The surface that this nanobody covered on its target, a UPF0149 family protein from Gammaproteobacteria, was made mostly of helices, with a loop at one edge. Acidic side chains were scattered across it, among exposed aliphatic and aromatic ones. Nothing was tested at the bench: all structures and all effects on binding were computed.

Target: MNDLATVDIDDLERMLKDAGTAFEAAEAHGAFCGRACLTGVAAIRDWQQELMAESDDANVLAHECNRALETLAADTLLKLDAGDMRFALLLPGDDELLQLRTAALADWCHGFMHGLVSAGGADQGAPADVLDFPDGSEILDDFSEITKAGASSDEGEESEWAYVELVEYVRVSVQLIYDETATLRVLPDASALEH

Starting nanobody: QVQLVESGGGLVQAGGSLKVSCAASGRGVPLHPFAWFRQAPGKEREFVSGIGLSGNTYYADSVKGRFTISRDNTKNTVSLQMDSLKPEDTAVYYCAAFRHPLGSLDIEENYDYWGQGTQVTVSS

Residues are numbered sequentially along each chain, not by an antibody scheme. In CDR1 of the starting design, R27 formed a salt bridge with target E180, and L31 lay in a largely hydrophobic patch. CDR2 gathered around target W161 and E165. In CDR3, R99 paired with target E138, while P101 and L102 rested on target L166 and nearby residues. Each step mutated the current lead, initially this design, and was compared with it.

The first step, L31M, replaced the leucine packed against target I139, Y169, V172 and S173. It was predicted to weaken binding greatly, and the nanobody could no longer be placed with confidence. Methionine is also hydrophobic, so its longer, unbranched shape may have been the difficulty.

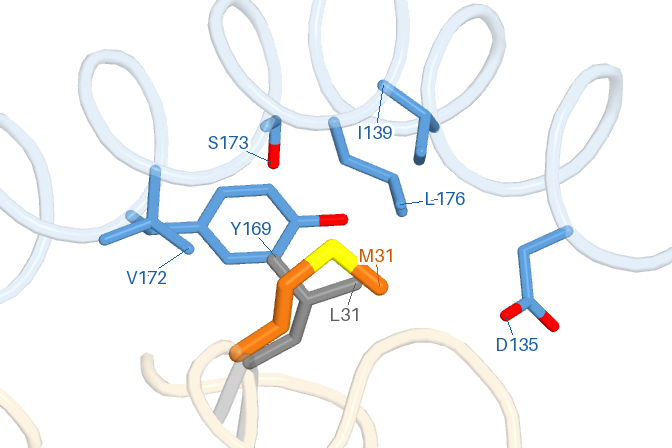
L31M, with the old side chain in gray, the new one in orange, and target residues including I139, Y169, V172 and S173 in blue. The close-ups each come from a single predicted structure, whose polar contacts are dashed; the description keeps to bonds found in a majority of the models.

L53F/G55A changed two CDR2 residues. L53 lay against target E168 and Y169 and made a backbone hydrogen bond to E165, which G55 only grazed. Predicted binding fell sharply, with no reliable pose. Either added bulk or the loss of glycine's flexibility could have been responsible.

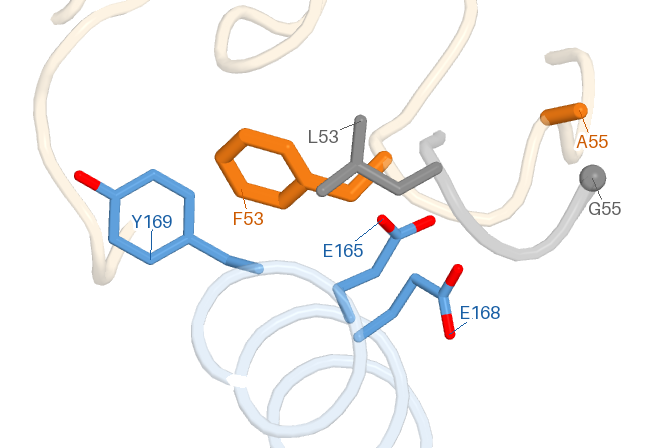
L53F/G55A near target E165, E168 and Y169.

G55D altered only that glycine at the edge of target E165. The model predicted weaker binding and again left the pose uncertain. Aspartate may have been repelled by the acidic surface, or the turn may have needed glycine.

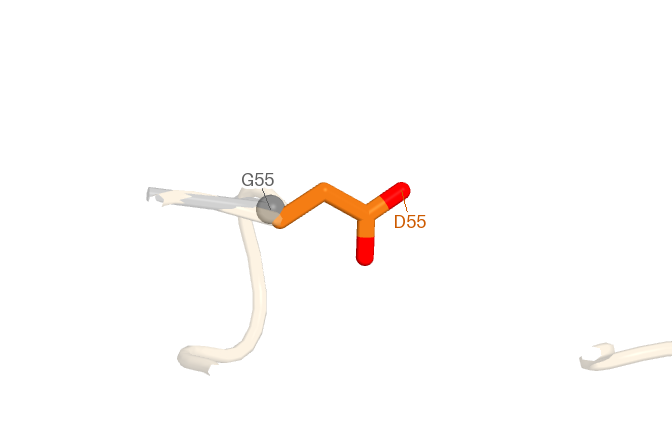
G55D, with no target residue close enough to draw.

G28T added a side chain where CDR1 just brushed target D135. This was predicted to strengthen binding greatly, and the variant became the current lead. T28 packed against D135, although binder L102 lost contact with target E145. The β-branched threonine probably added contact surface and may also have stiffened the loop.

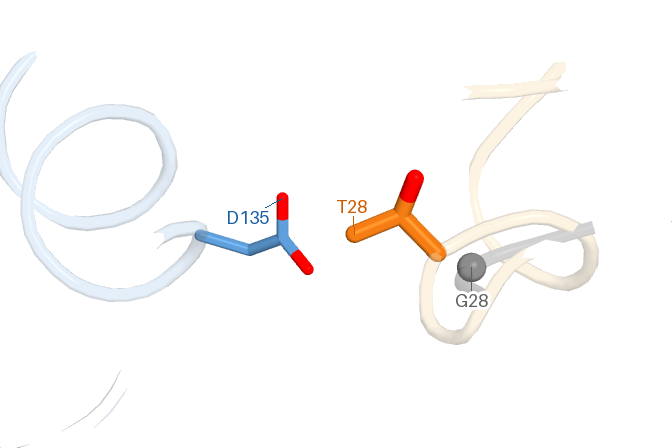
G28T beside target D135.

L31I put an isomer of leucine against target I139, Y169, V172 and S173. Predicted binding was essentially unchanged, so the lead kept leucine. Isoleucine reached all the same partners, suggesting that either branched shape fitted. Elsewhere, binder R99 lost its salt bridge to target E138.

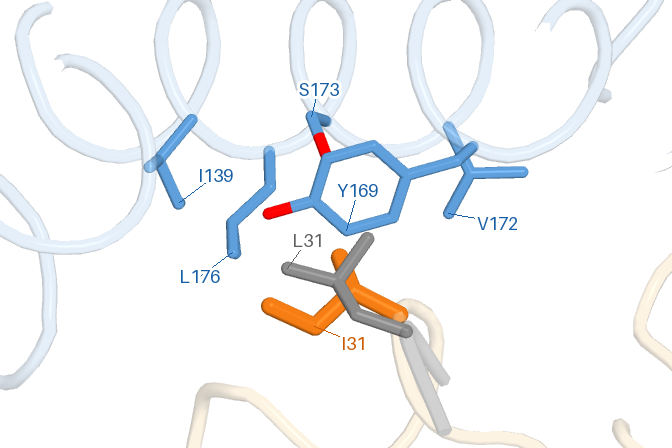
L31I among target I139, Y169, V172 and S173.

L31N brought a polar side chain into the same patch and was predicted to weaken binding. Asparagine kept target Y169 and hydrogen-bonded to S173, but lost I139 and V172. The new bond apparently did not repay the lost hydrophobic packing.

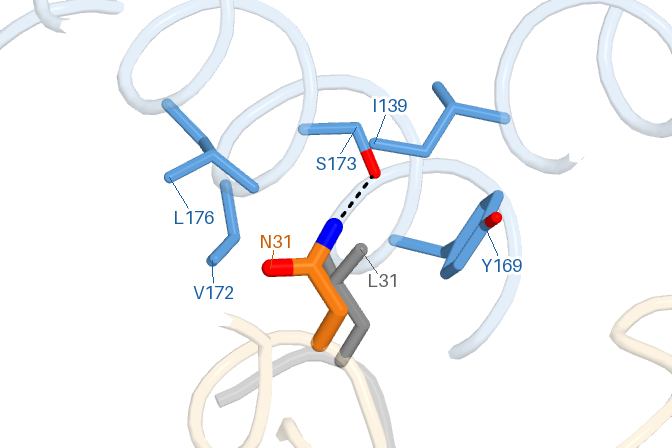
L31N with target I139, Y169, V172 and S173.

S54A/R99T removed a hydroxyl that bonded to target E165 and the arginine paired with target E138. Binding was predicted to weaken. A54 kept only its backbone bond, and T99 had no lasting partner, though binder P101 and L102 picked up target D142 and E145. Either lost polar interaction could have mattered.

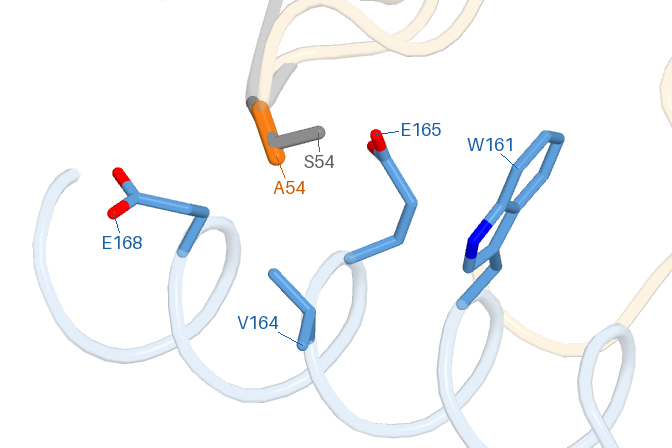
S54A near target W161, V164, E165 and E168.

P30R/P33Q replaced two CDR1 prolines that lightly touched target V172 and E165, respectively. The pair was predicted to strengthen binding and joined G28T in the current lead. R30 merely skimmed target M85 and V172, and Q33 did the same at W161 and E165. Other binder residues changed more: R27 gained packing on target P134, N56 a hydrogen bond to E165, and R99 one to Y169, while Y58 left W161. Removing the prolines may have let the loops settle differently, but neither mutation was tried alone.

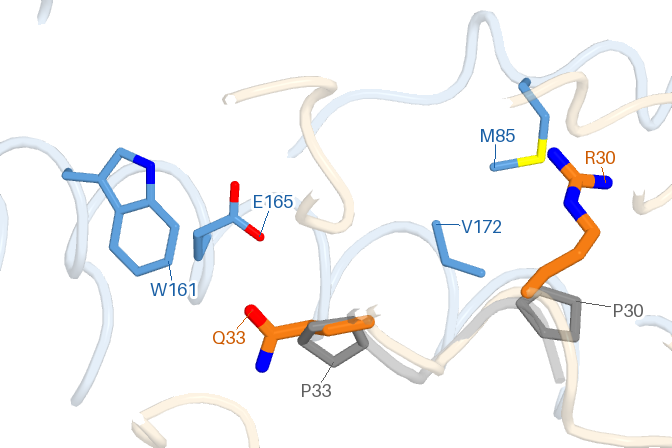
P30R/P33Q near target M85, W161, E165 and V172.

L31F introduced an aromatic ring where leucine met target I139, Y169, V172 and S173. A large loss of binding was predicted. The ring kept V172 and S173 and reached L176, but gave up I139 and Y169. Binder R27 also lost its packing on target P134 and E180, suggesting that the bulk displaced CDR1.

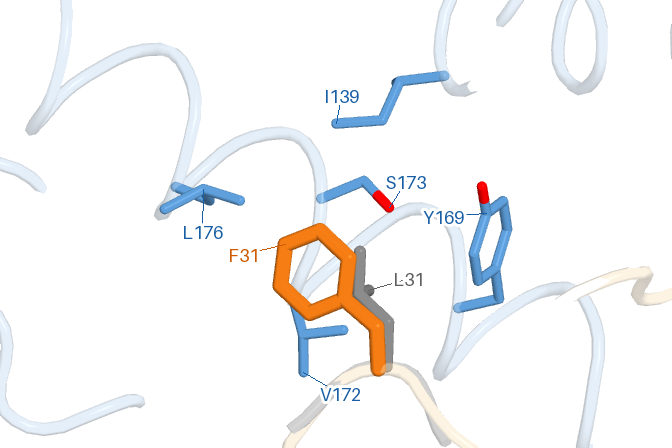
L31F with target I139, Y169, V172, S173 and L176.

N56I replaced an asparagine that rested on target W161 and hydrogen-bonded to E165. It made little difference to predicted binding and was not adopted. Isoleucine packed against both residues, perhaps making up for the missing bond.

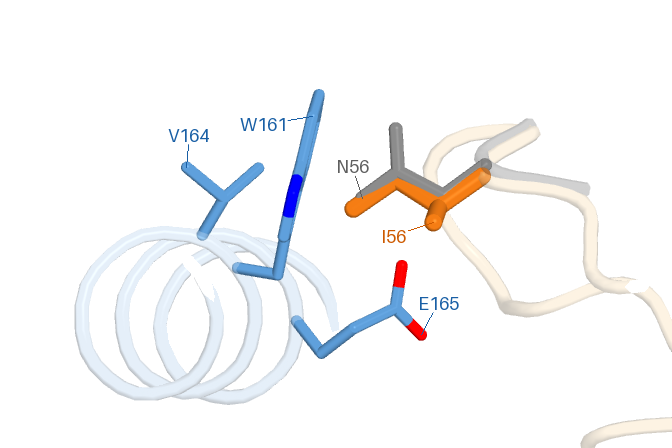
N56I beside target W161, V164 and E165.

H100R changed a CDR3 residue with no persistent target contact. Predicted binding stayed about level, and the lead was retained. Arginine found no partner either, so its charge probably went unused, and binder N56 lost its bond to target E165.

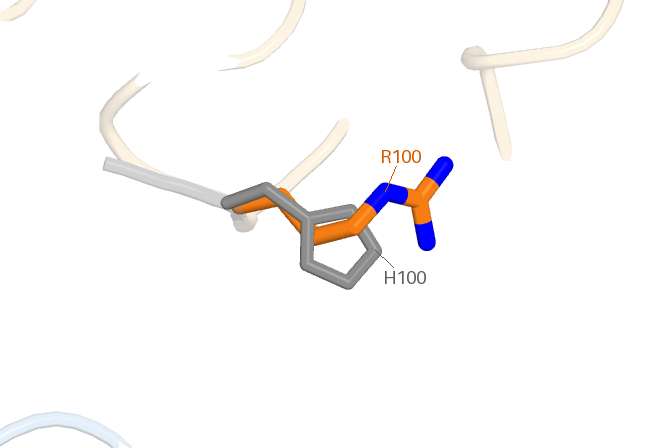
H100R, with no target residue near enough to show.

N56I/G103F combined the mutation beside target W161 and E165 with one at a CDR3 glycine that lacked stable contacts. The model predicted no real change in binding, and neither was kept. I56 packed on target W161, V164 and E165, while F103 stayed off the target and binder R99 lost its packing on E138.

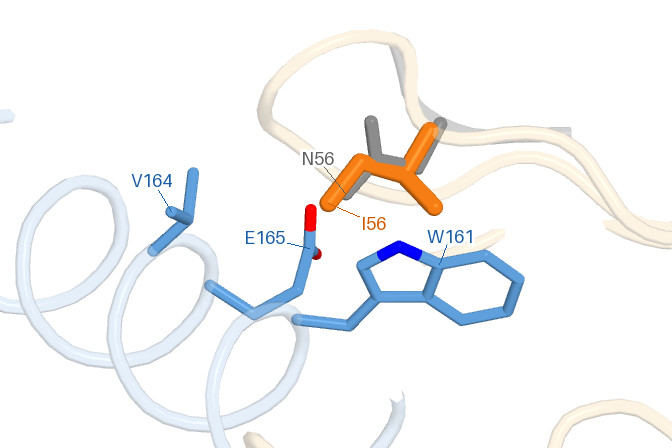
N56I with target W161, V164 and E165.

G103F/D112Q altered two CDR3 positions, neither in steady contact with the target. Binding was predicted to remain much the same, leaving the lead in place. Neither new residue engaged the target, which probably explained the indifference.

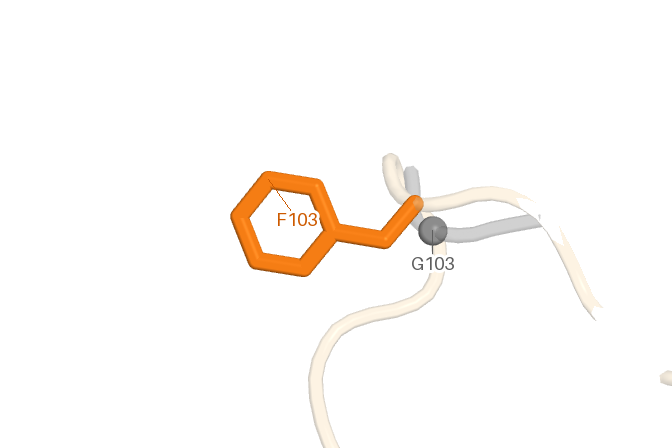
G103F, with no target residue within drawing range.

D106S removed a negative charge from another CDR3 position without a regular partner. This too left predicted binding about where it was, and was set aside. Serine formed no lasting contact, and the charge was perhaps too remote from the acidic surface to matter.

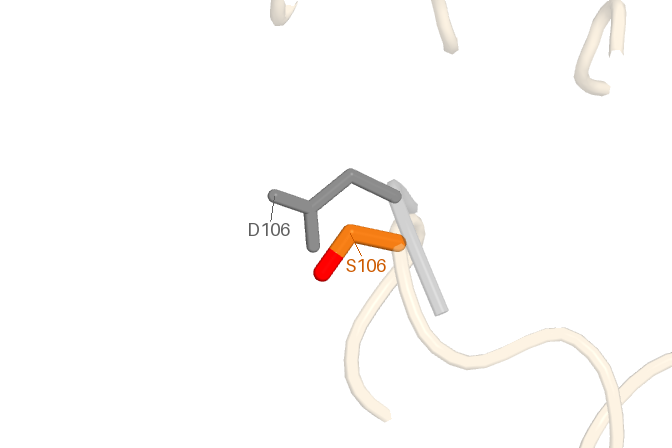
D106S, with no target residue nearby to display.

L31Y/G55N changed both the leucine in the hydrophobic patch and the glycine bordering target E165. Together they were predicted to weaken binding severely. Y31 packed only on target V172 and L176, and N55 still just grazed E165. Binder R27 and T28 lost their packing, although R99 gained a salt bridge to target D135. The resemblance to L31F suggested that the ring was to blame, but G55N could have contributed.

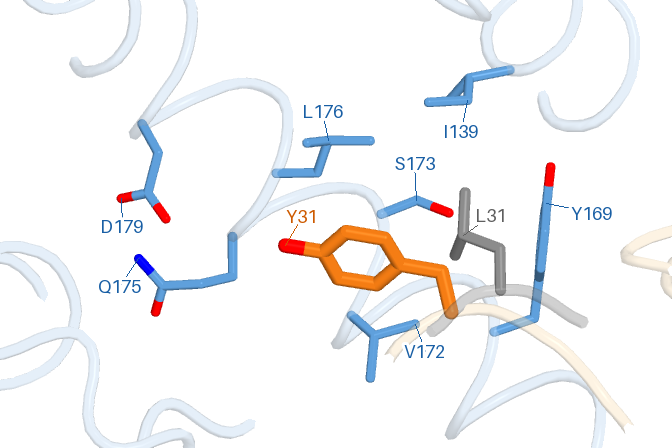
L31Y with target I139, Y169, V172, S173 and L176.

S54Y/N56W placed aromatic residues at two positions that hydrogen-bonded to target E165, with N56 also resting on W161. Weaker binding was predicted. Y54 packed on target W161, V164 and E168, and W56 on E157, W161 and E165. Binder residues 54 to 56 all made backbone bonds to E165, but both side-chain bonds were gone. The broader contact did not explain the decline; the lost bonds or crowding might have.

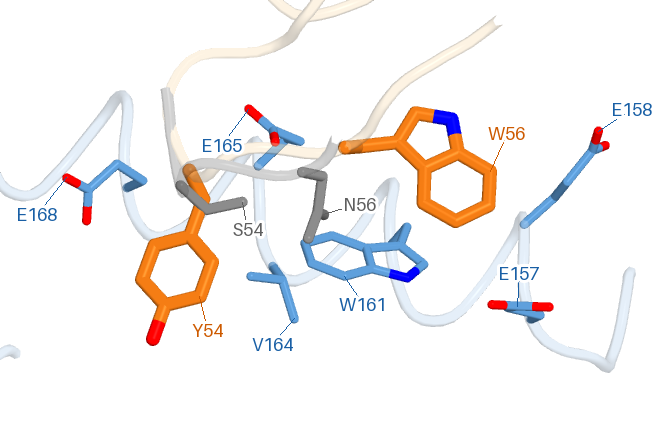
S54Y/N56W near target E157, W161, V164, E165 and E168.

N56Q lengthened the amide side chain that met target W161 and E165. Its predicted effect on binding was negligible, so asparagine stayed. Glutamine packed on both residues without the hydrogen bond, again suggesting that this bond was dispensable.

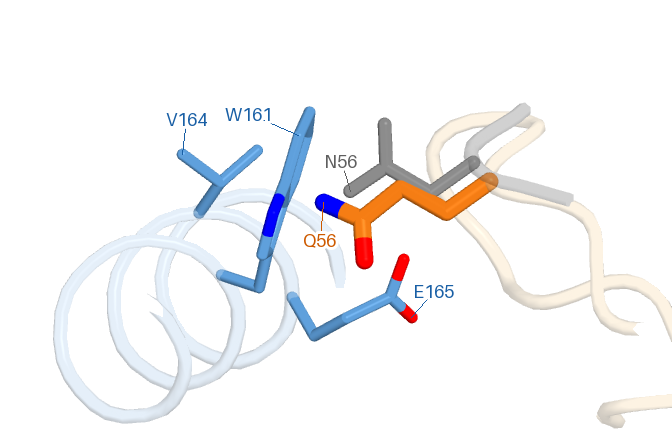
N56Q beside target W161, V164 and E165.

The best design overall was G28T/P30R/P33Q. It was predicted to bind far more strongly than the starting nanobody, with a confidently modelled interface.

Final nanobody: QVQLVESGGGLVQAGGSLKVSCAASGRTVRLHQFAWFRQAPGKEREFVSGIGLSGNTYYADSVKGRFTISRDNTKNTVSLQMDSLKPEDTAVYYCAAFRHPLGSLDIEENYDYWGQGTQVTVSS

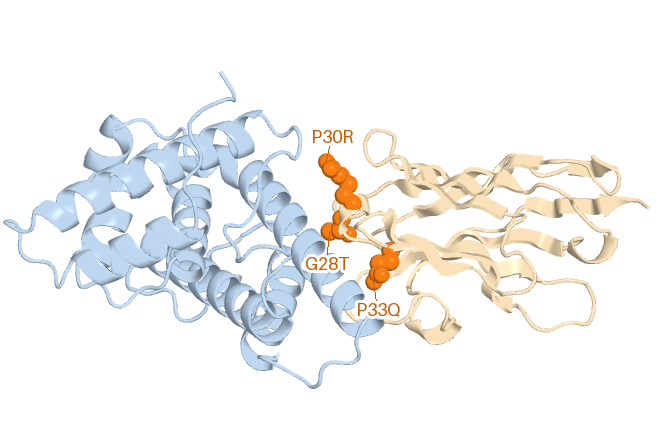
The final complex, with the target in pale blue, the binder in pale orange and the side chains that differ from the start as orange spheres.

Against this target, the predictions favored a branched aliphatic residue, leucine or isoleucine, at binder position 31, contacting target I139, Y169, V172 and S173. They also favored threonine at 28 against target D135, and R30 and Q33 as a pair in place of the prolines.

Around these, the favored design used positive charge to meet the acidic surface, with binder R27 paired with target E180, and R99 with E138 and D142. Binder L53 and S54 held target E165 through hydrogen bonds. Hydrophobic CDR3 residues completed the interface, with P101 on target L166 and Y169, L102 on L166, and L105 on W161. Of these supporting residues, none was mutated alone, so their individual importance remained uncertain. Binder position 56 accepted asparagine, glutamine or isoleucine against target W161, and the mutations tried at 100, 103, 106 and 112 offered no predicted gain.

The predictions argued against methionine, asparagine or an aromatic ring at binder position 31, and against paired aromatics at 54 and 56. They also favored keeping G55, since every variant that replaced it fared worse, although only aspartate was tried on its own.